Client: What is the target, and where does the binder sit?

Consultant: It is a Brassicaceae protein containing a ternary complex factor MIP1 leucine-zipper domain, and the sequence may be just one domain. The site runs along helices that mix hydrophobic and charged side chains.

Client: The target sequence is: MDLDMIAANLETIEDRLQELEEEKRDSEHALGRLLQHPPALYPELVGQQMQELRNRIRRLEQRISGLLRAKEALIVSGASRVALAFNRDPPGN

The starting design, a 72-residue minibinder with two helices, is: MSLKEILFELAEEIMELLREYDELNRKIEEAAESGGDPDELKKLIEAKEKVLDKLDKAFKAFAKTMKALEKQ

The predicted pose of the binder on its target:
């Protein structure tokens, strides 16, 4: 039961990670298009758009890293529960 | 090897991969701040993506192993 909850939470976080990775890839593709085919007009606006995409990619990377740490906590919790059942130290530090 | 032993080995692999992920992020940040070689930065990013692929597989195996243990 508790192990099933930990596994379900890992799967839920994986679904969220997939969504964030898709958003990051979309932003990277949009930035790549601007770098390859810069519009000839309004260079200050294009530069601002590129900076906004870079900021979005950075924020998405921070969220992805945070979700990986949440999955780490679930791994530690699951291993600890199994270790207590067998008198074995959990993996970690 | 038992399911419980598999679970512990997966946990150790995941923790090692997460340490590698954190180290790669640090190296990428340092290279970007110092105006580092673009080819080195690309290699670091590619290595990070490979670590993420390994993490994805290891997390899925861990979850599958936990479900199998619950059925015992």
């Amino acid at each position: 039961m508790d192990l099933d909850m930990i596994a379900a939470n890992l799967e839920t976080i994986e679904d969220r990670l997939q969504e964030l990775e898709e958003e990051k890839r979309d932003s990277e593709h949009a930035l790549g298009r601007l770098l390859q085919h810069p519009p000839a007009l309004y260079p200050e606006l294009v530069g601002q758009q590129m900076q906004e995409l870079r900021n979005r990619i950075r924020r998405l990377e921070q969220r992805i890293s945070g979700l990986l740490r949440a999955k780490e906590a679930l791994i530690v919790s699951g291993a600890s529960r199994v270790a207590l059942a067998f008198n074995r130290d959990p993996p970690g530090n | 090897m038992s399911l419980k032993e598999i679970l512990f080995e997966l946990a150790e692999e995941i923790m090692e991969l997460l340490r590698e992920y954190d180290e790669l992020n640090r190296k990428i940040e340092e290279a970007a701040e110092s105006g580092g070689d673009p080819d080195e930065l690309k290699k670091l990013i590619e290595a990070k993506e490979k670590v993420l692929d390994k993490l994805d597989k290891a997390f899925k195996a861990f979850a599958k192993t936990m479900k199998a243990l619950e059925k015992q």

How are its mutations judged?

Consultant: Each trial is compared with the current lead. All structures and effects come from computation on the interface, with nothing measured by experiment.

Client: The first trial changes the binder's second helix: F to L at position 62 and M to L at position 66. What happens?

Consultant: It ranks lower. At the start, F62 rests against the target's L10 and I75, and M66 against its L3, I6 and G78. The leucines may fill this hydrophobic patch less well, but the variant has no reliable placement, and the two effects cannot be separated.

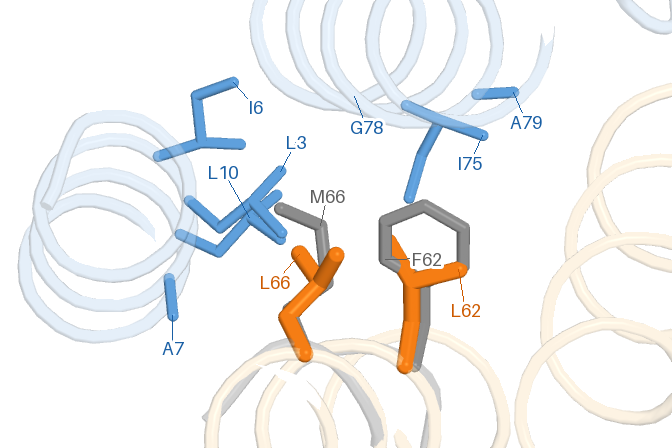
F to L at position 62 and M to L at position 66, overlaid on the earlier pose near target L3, I6, L10 and I75, with old side chains gray, new ones orange and target residues blue. In every panel, a dashed line is a polar contact in that particular model; some don't hold up in repeat predictions, and the text doesn't count them.

Client: What about Y to L at position 21 with K to E at position 67?

Consultant: The modelled interaction gets much weaker, and the pose becomes uncertain. The binder's Y21 originally touches target L68, while its K67 meets A7 and forms a salt bridge with E11. Glutamate would put like charges together there, a plausible cost, though losing the tyrosine could also matter.

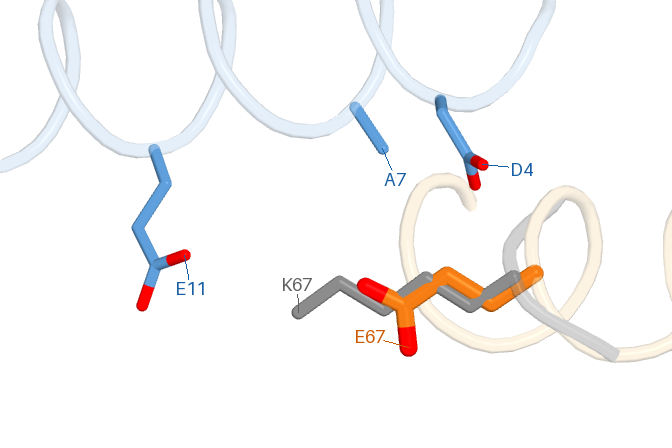
K to E at position 67, beside target D4, A7 and E11.

Client: And K to L at position 4 with E to I at position 12, in the first helix?

Consultant: This ranks lower. Leucine keeps the lysine's contacts with target V82 and F86, while isoleucine loses the glutamate's faint touch on P91. Elsewhere, binder A63 leaves target A7, and binder M66 leaves G78. The added hydrophobicity brings no new partners.

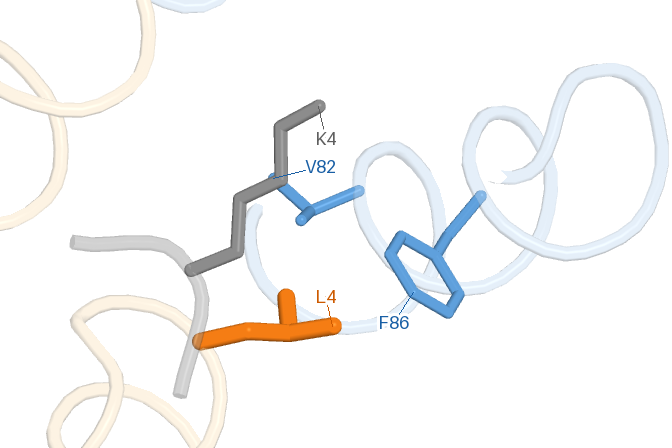
K to L at position 4, beside target V82 and F86.

Client: Next is F to V at position 8 with K to H at position 60.

Consultant: The ranking falls sharply, with no dependable pose. Binder F8 spans the target's A79, V82, A83, R88 and P91, whereas K60 only grazes E14 and Q18. Valine probably covers less of that surface, but histidine also gives up most of a positive charge near an acid.

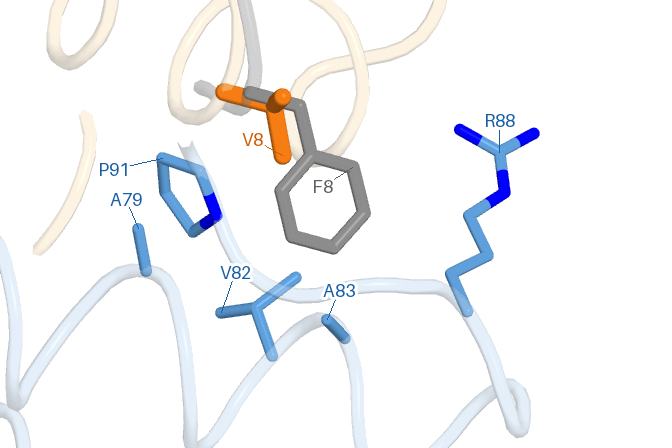
F to V at position 8, with target A79, V82, A83, R88 and P91.

Client: How do M to F at position 15 and A to V at position 32 fare?

Consultant: The modelled interaction gets stronger, making this the current lead. Phenylalanine retains the methionine's contacts with target E72 and V76 and adds I75, G92 and N93. Position 32 has no stable contact before or after, so the broader ring is the likelier contributor, although it is not tested alone.

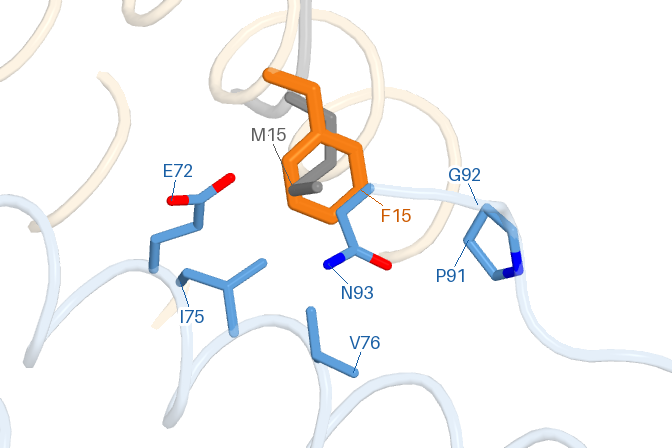
M to F at position 15, with target E72, I75, V76, G92 and N93.

Client: Then F to Y at position 15 with E to K at position 70?

Consultant: It ranks far lower and cannot be placed with confidence. Tyrosine adds a hydroxyl to the ring lying by target I75 and V76, which may be costly to bury. Binder E70 touches target L3 and D4 and is near the acidic D2, so lysine looks suitable by charge. The contacts leave the cause open.

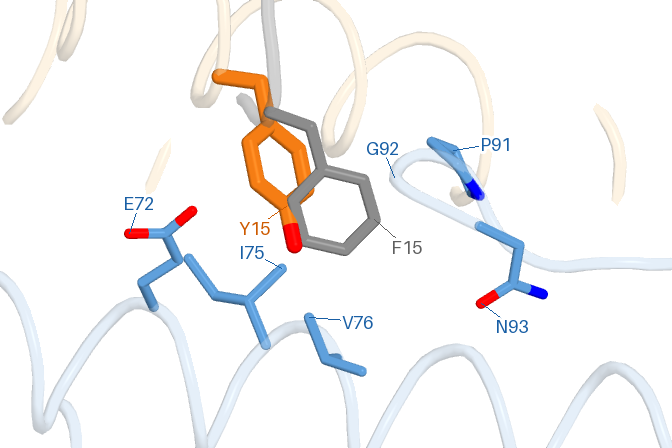
F to Y at position 15, near target E72, I75 and V76.

Client: What comes of F to Q at position 59 with A to F at position 63?

Consultant: A much weaker modelled interaction, without a trustworthy pose. In the current lead, F59 lies against target K71 and I75, and A63 against A7. Glutamine removes a hydrophobic ring, while a ring in place of alanine may crowd the neighbouring helix.

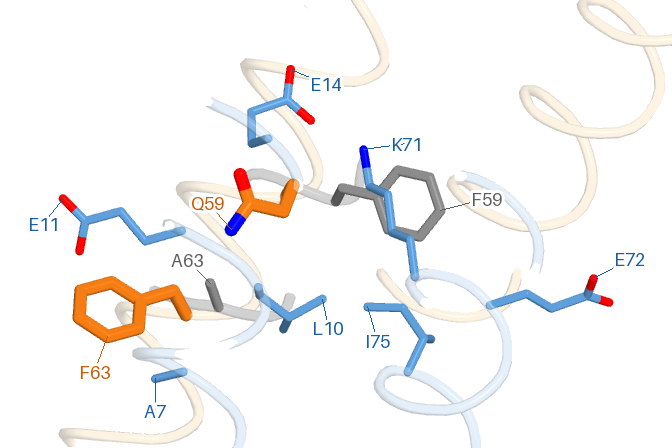
F to Q at position 59 and A to F at position 63, near target A7, K71 and I75.

Client: And A to V at position 63 with E to A at position 70?

Consultant: This ranks far higher and becomes the current lead. Valine contacts target E11 where alanine met A7. At position 70, alanine keeps L3 and removes a negative charge near the target's D2 and D4, plausibly easing repulsion.

The pose also shifts. Binder Y21 gains a hydrogen bond to target E21, binder D22 approaches the like-charged E72, and binder I14 and F59 leave I75. Neither mutation can take sole credit.

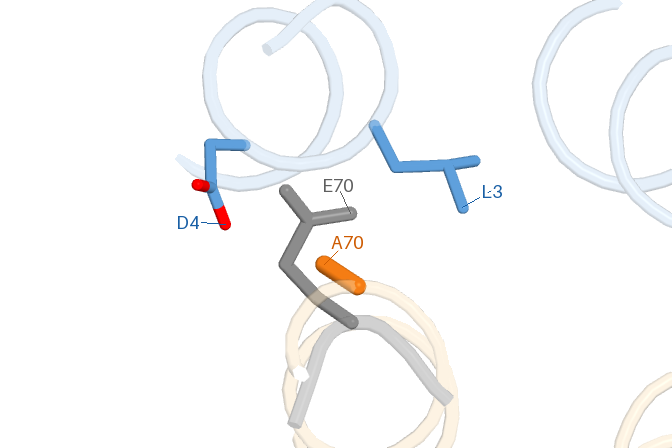
E to A at position 70, beside target L3 and D4.

Client: What about L to N at position 7 with N to Q at position 25?

Consultant: The modelled interaction gets far weaker. Asparagine still meets target V82, as leucine does, and glutamine keeps the hydrogen bond to K24 while adding one to E61. However, binder F8, I28 and V32 lose their contacts with target V82, E28 and I57, respectively. The extra hydrogen bond may come at the expense of the wider fit.

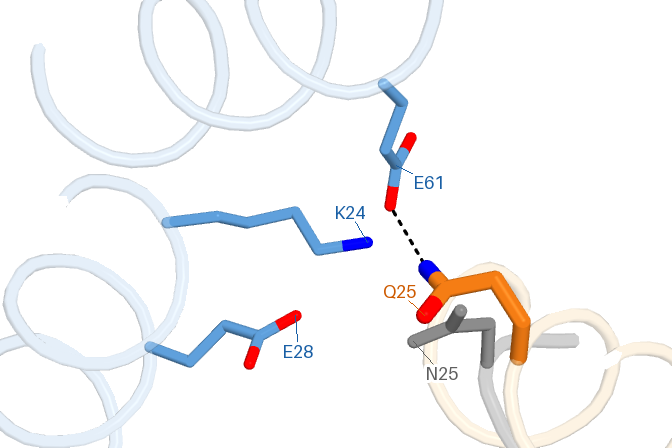
N to Q at position 25, with target K24, E28 and E61.

Client: Now F to K at position 15 with I to N at position 45?

Consultant: That ranks much lower. Lysine only skims target E72 and V76, where the ring covers both plus I75, and asparagine loses the isoleucine's contact with E28. The pose moves, bringing binder I14 onto I75 and V63 onto L10 but breaking binder Y21's hydrogen bond. Both positions seem to prefer nonpolar side chains.

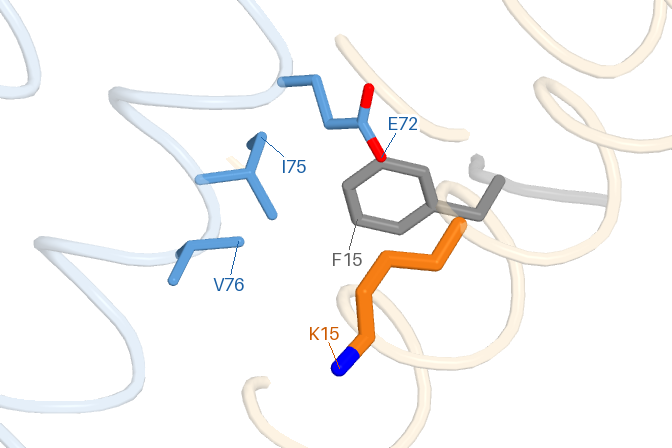
F to K at position 15, with target E72, I75 and V76.

Client: How about F to I at position 8 with D to R at position 22?

Consultant: The modelled interaction gets stronger, and this is now the current lead. Arginine turns a like-charge encounter with target E72 into a salt bridge. Isoleucine only brushes V82, giving up the ring's contacts with A79 and A83, and binder A70 loses its contact with L3. I infer that the charge reversal outweighs these losses.

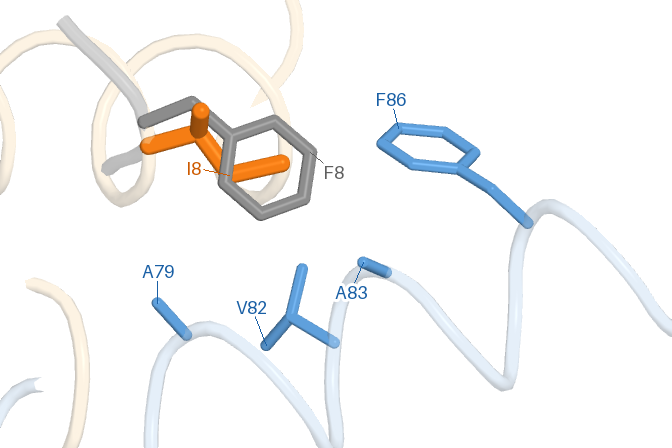
F to I at position 8, near target A79, V82 and A83.

Client: Next, E to S at position 29 with M to L at position 66.

Consultant: The ranking is essentially unchanged, so the current lead stays. Serine adds only a glancing contact with target E61. Leucine meets L3, I6 and A7 just as methionine does, and binder A70 regains L3. That tolerance points toward position 62 as the first trial's problem, although the pose has since changed.

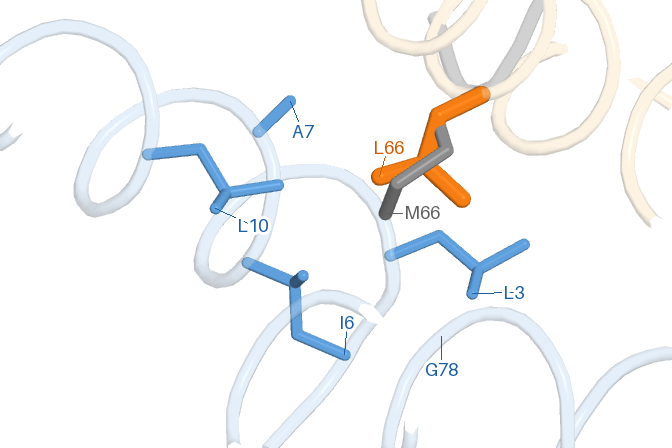
M to L at position 66, with target L3, I6 and A7.

Client: And I to V at position 45 with E to D at position 46?

Consultant: It ranks about level and is not carried forward. Valine preserves the isoleucine's contacts with target E28 and H29, and aspartate just reaches H29, where glutamate has no steady partner. A smaller branched hydrophobic residue appears sufficient at 45.

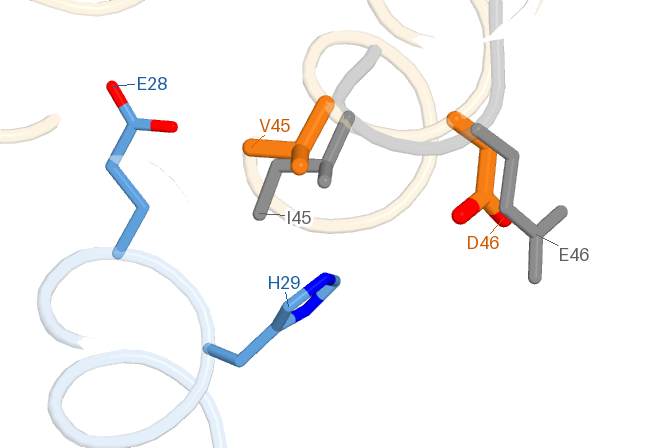
I to V at position 45 and E to D at position 46, beside target E28 and H29.

Client: What of E to K at position 49 with M to L at position 66?

Consultant: The modelled interaction holds steady, leaving the current lead in place. Lysine gives up the glutamate's salt bridge with target R25 and hydrogen bond to H29, and hardly reaches R25. Leucine again matches methionine's contacts, and binder A70 regains L3. The contacts do not explain why losing those polar bonds costs so little.

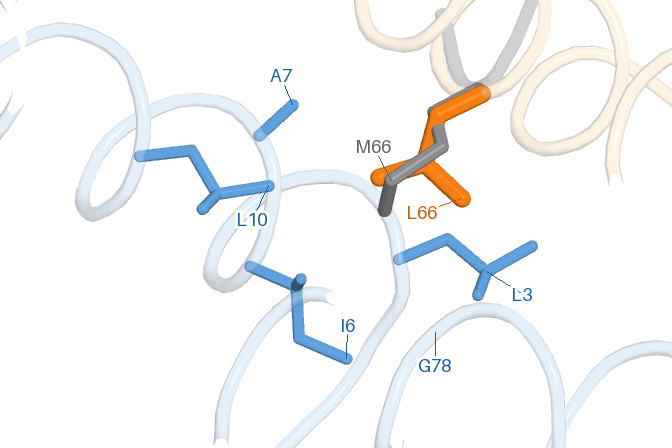
M to L at position 66, near target L3, I6, A7 and L10.

Client: Then F to L at position 59 with A to R at position 70?

Consultant: This ranks lower. Leucine keeps the ring's contacts with target L10, E14 and K71 and adds I75. Arginine forms a salt bridge with D4, which alanine scarcely touches, and binder V63 gains L10. These apparent gains do not account for the drop, and either mutation could be responsible.

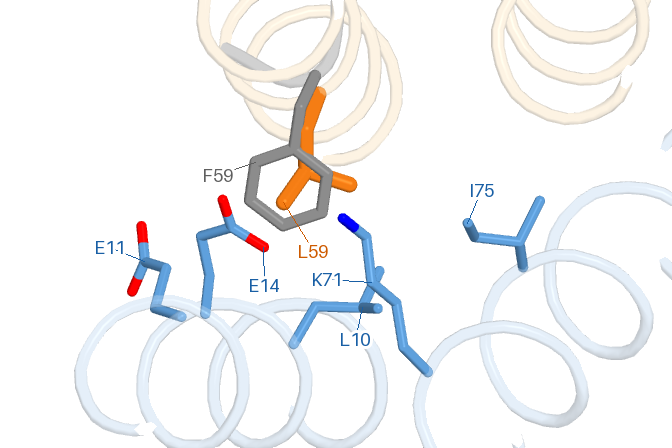
F to L at position 59, with target L10, E14, K71 and I75.

Client: And L to N at position 7 with E to S at position 29?

Consultant: The ranking hardly moves, and neither is kept. Asparagine only grazes target A79 and V82, where leucine sits against V82, and position 29 has no stable partner. Binder I8 gains target A83, M66 gains G78, and D39 hydrogen-bonds to Q36. Asparagine at 7 is thus tolerable here, which casts suspicion on the earlier glutamine at 25, albeit in a different lead.

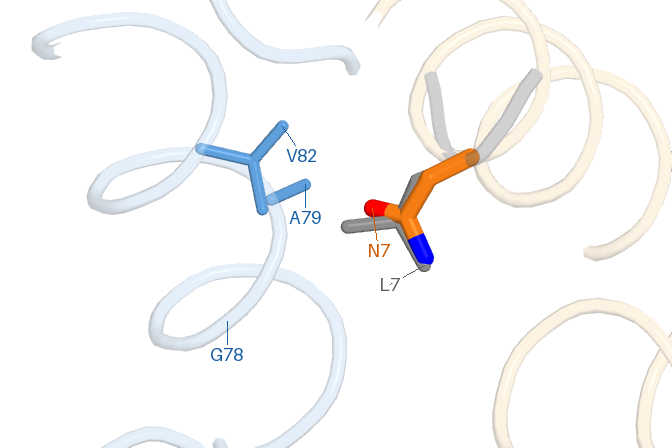
L to N at position 7, near target G78, A79 and V82.

Client: Which design is best overall?

Consultant: The one carrying I8, F15, R22, V32, V63 and A70. It ranks far higher than the start, with a confidently predicted interface, though real binding is unknown.

Its sequence is: MSLKEILIELAEEIFELLREYRELNRKIEEAVESGGDPDELKKLIEAKEKVLDKLDKAFKAFVKTMKALAKQ

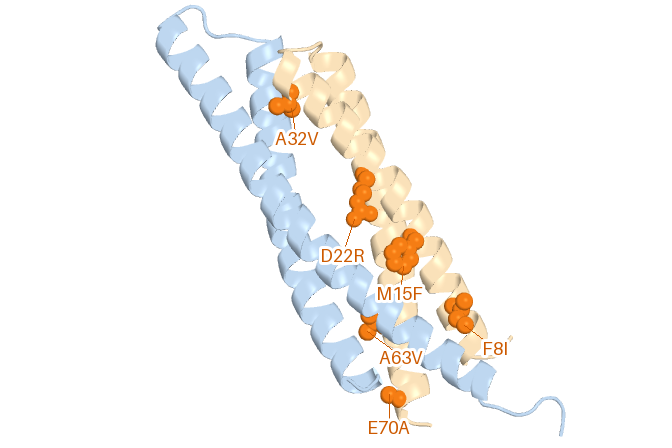
The final complex, with the target pale blue, the binder pale orange and side chains that differ from the start as orange spheres.

Client: So what does this target want from a binder?

Consultant: The predictions favor hydrophobic coverage along both binder helices: phenylalanine at 15 against target I75 and V76, phenylalanines at 59 and 62 around L10, valine at 63, and methionine or leucine at 66 against L3, I6 and A7. Isoleucine or valine suits 45, and V32 ends up against target L31, R54 and I57.

Around these, they favor positive charges facing target acids, with R22 at E72 and K67 at E11, and hydrogen bonds from binder Y21 and N25 to target E21 and K24. Position 70 fares best as a small, neutral alanine, while 29, 46 and 49 look tolerant.

They lean against acids at 22, 67 and 70, long positive side chains at 70, tyrosine or lysine at 15, smaller residues at 59 and 62, a bulky ring at 63 and glutamine at 25. Because the mutations come in pairs, each of these preferences remains an inference.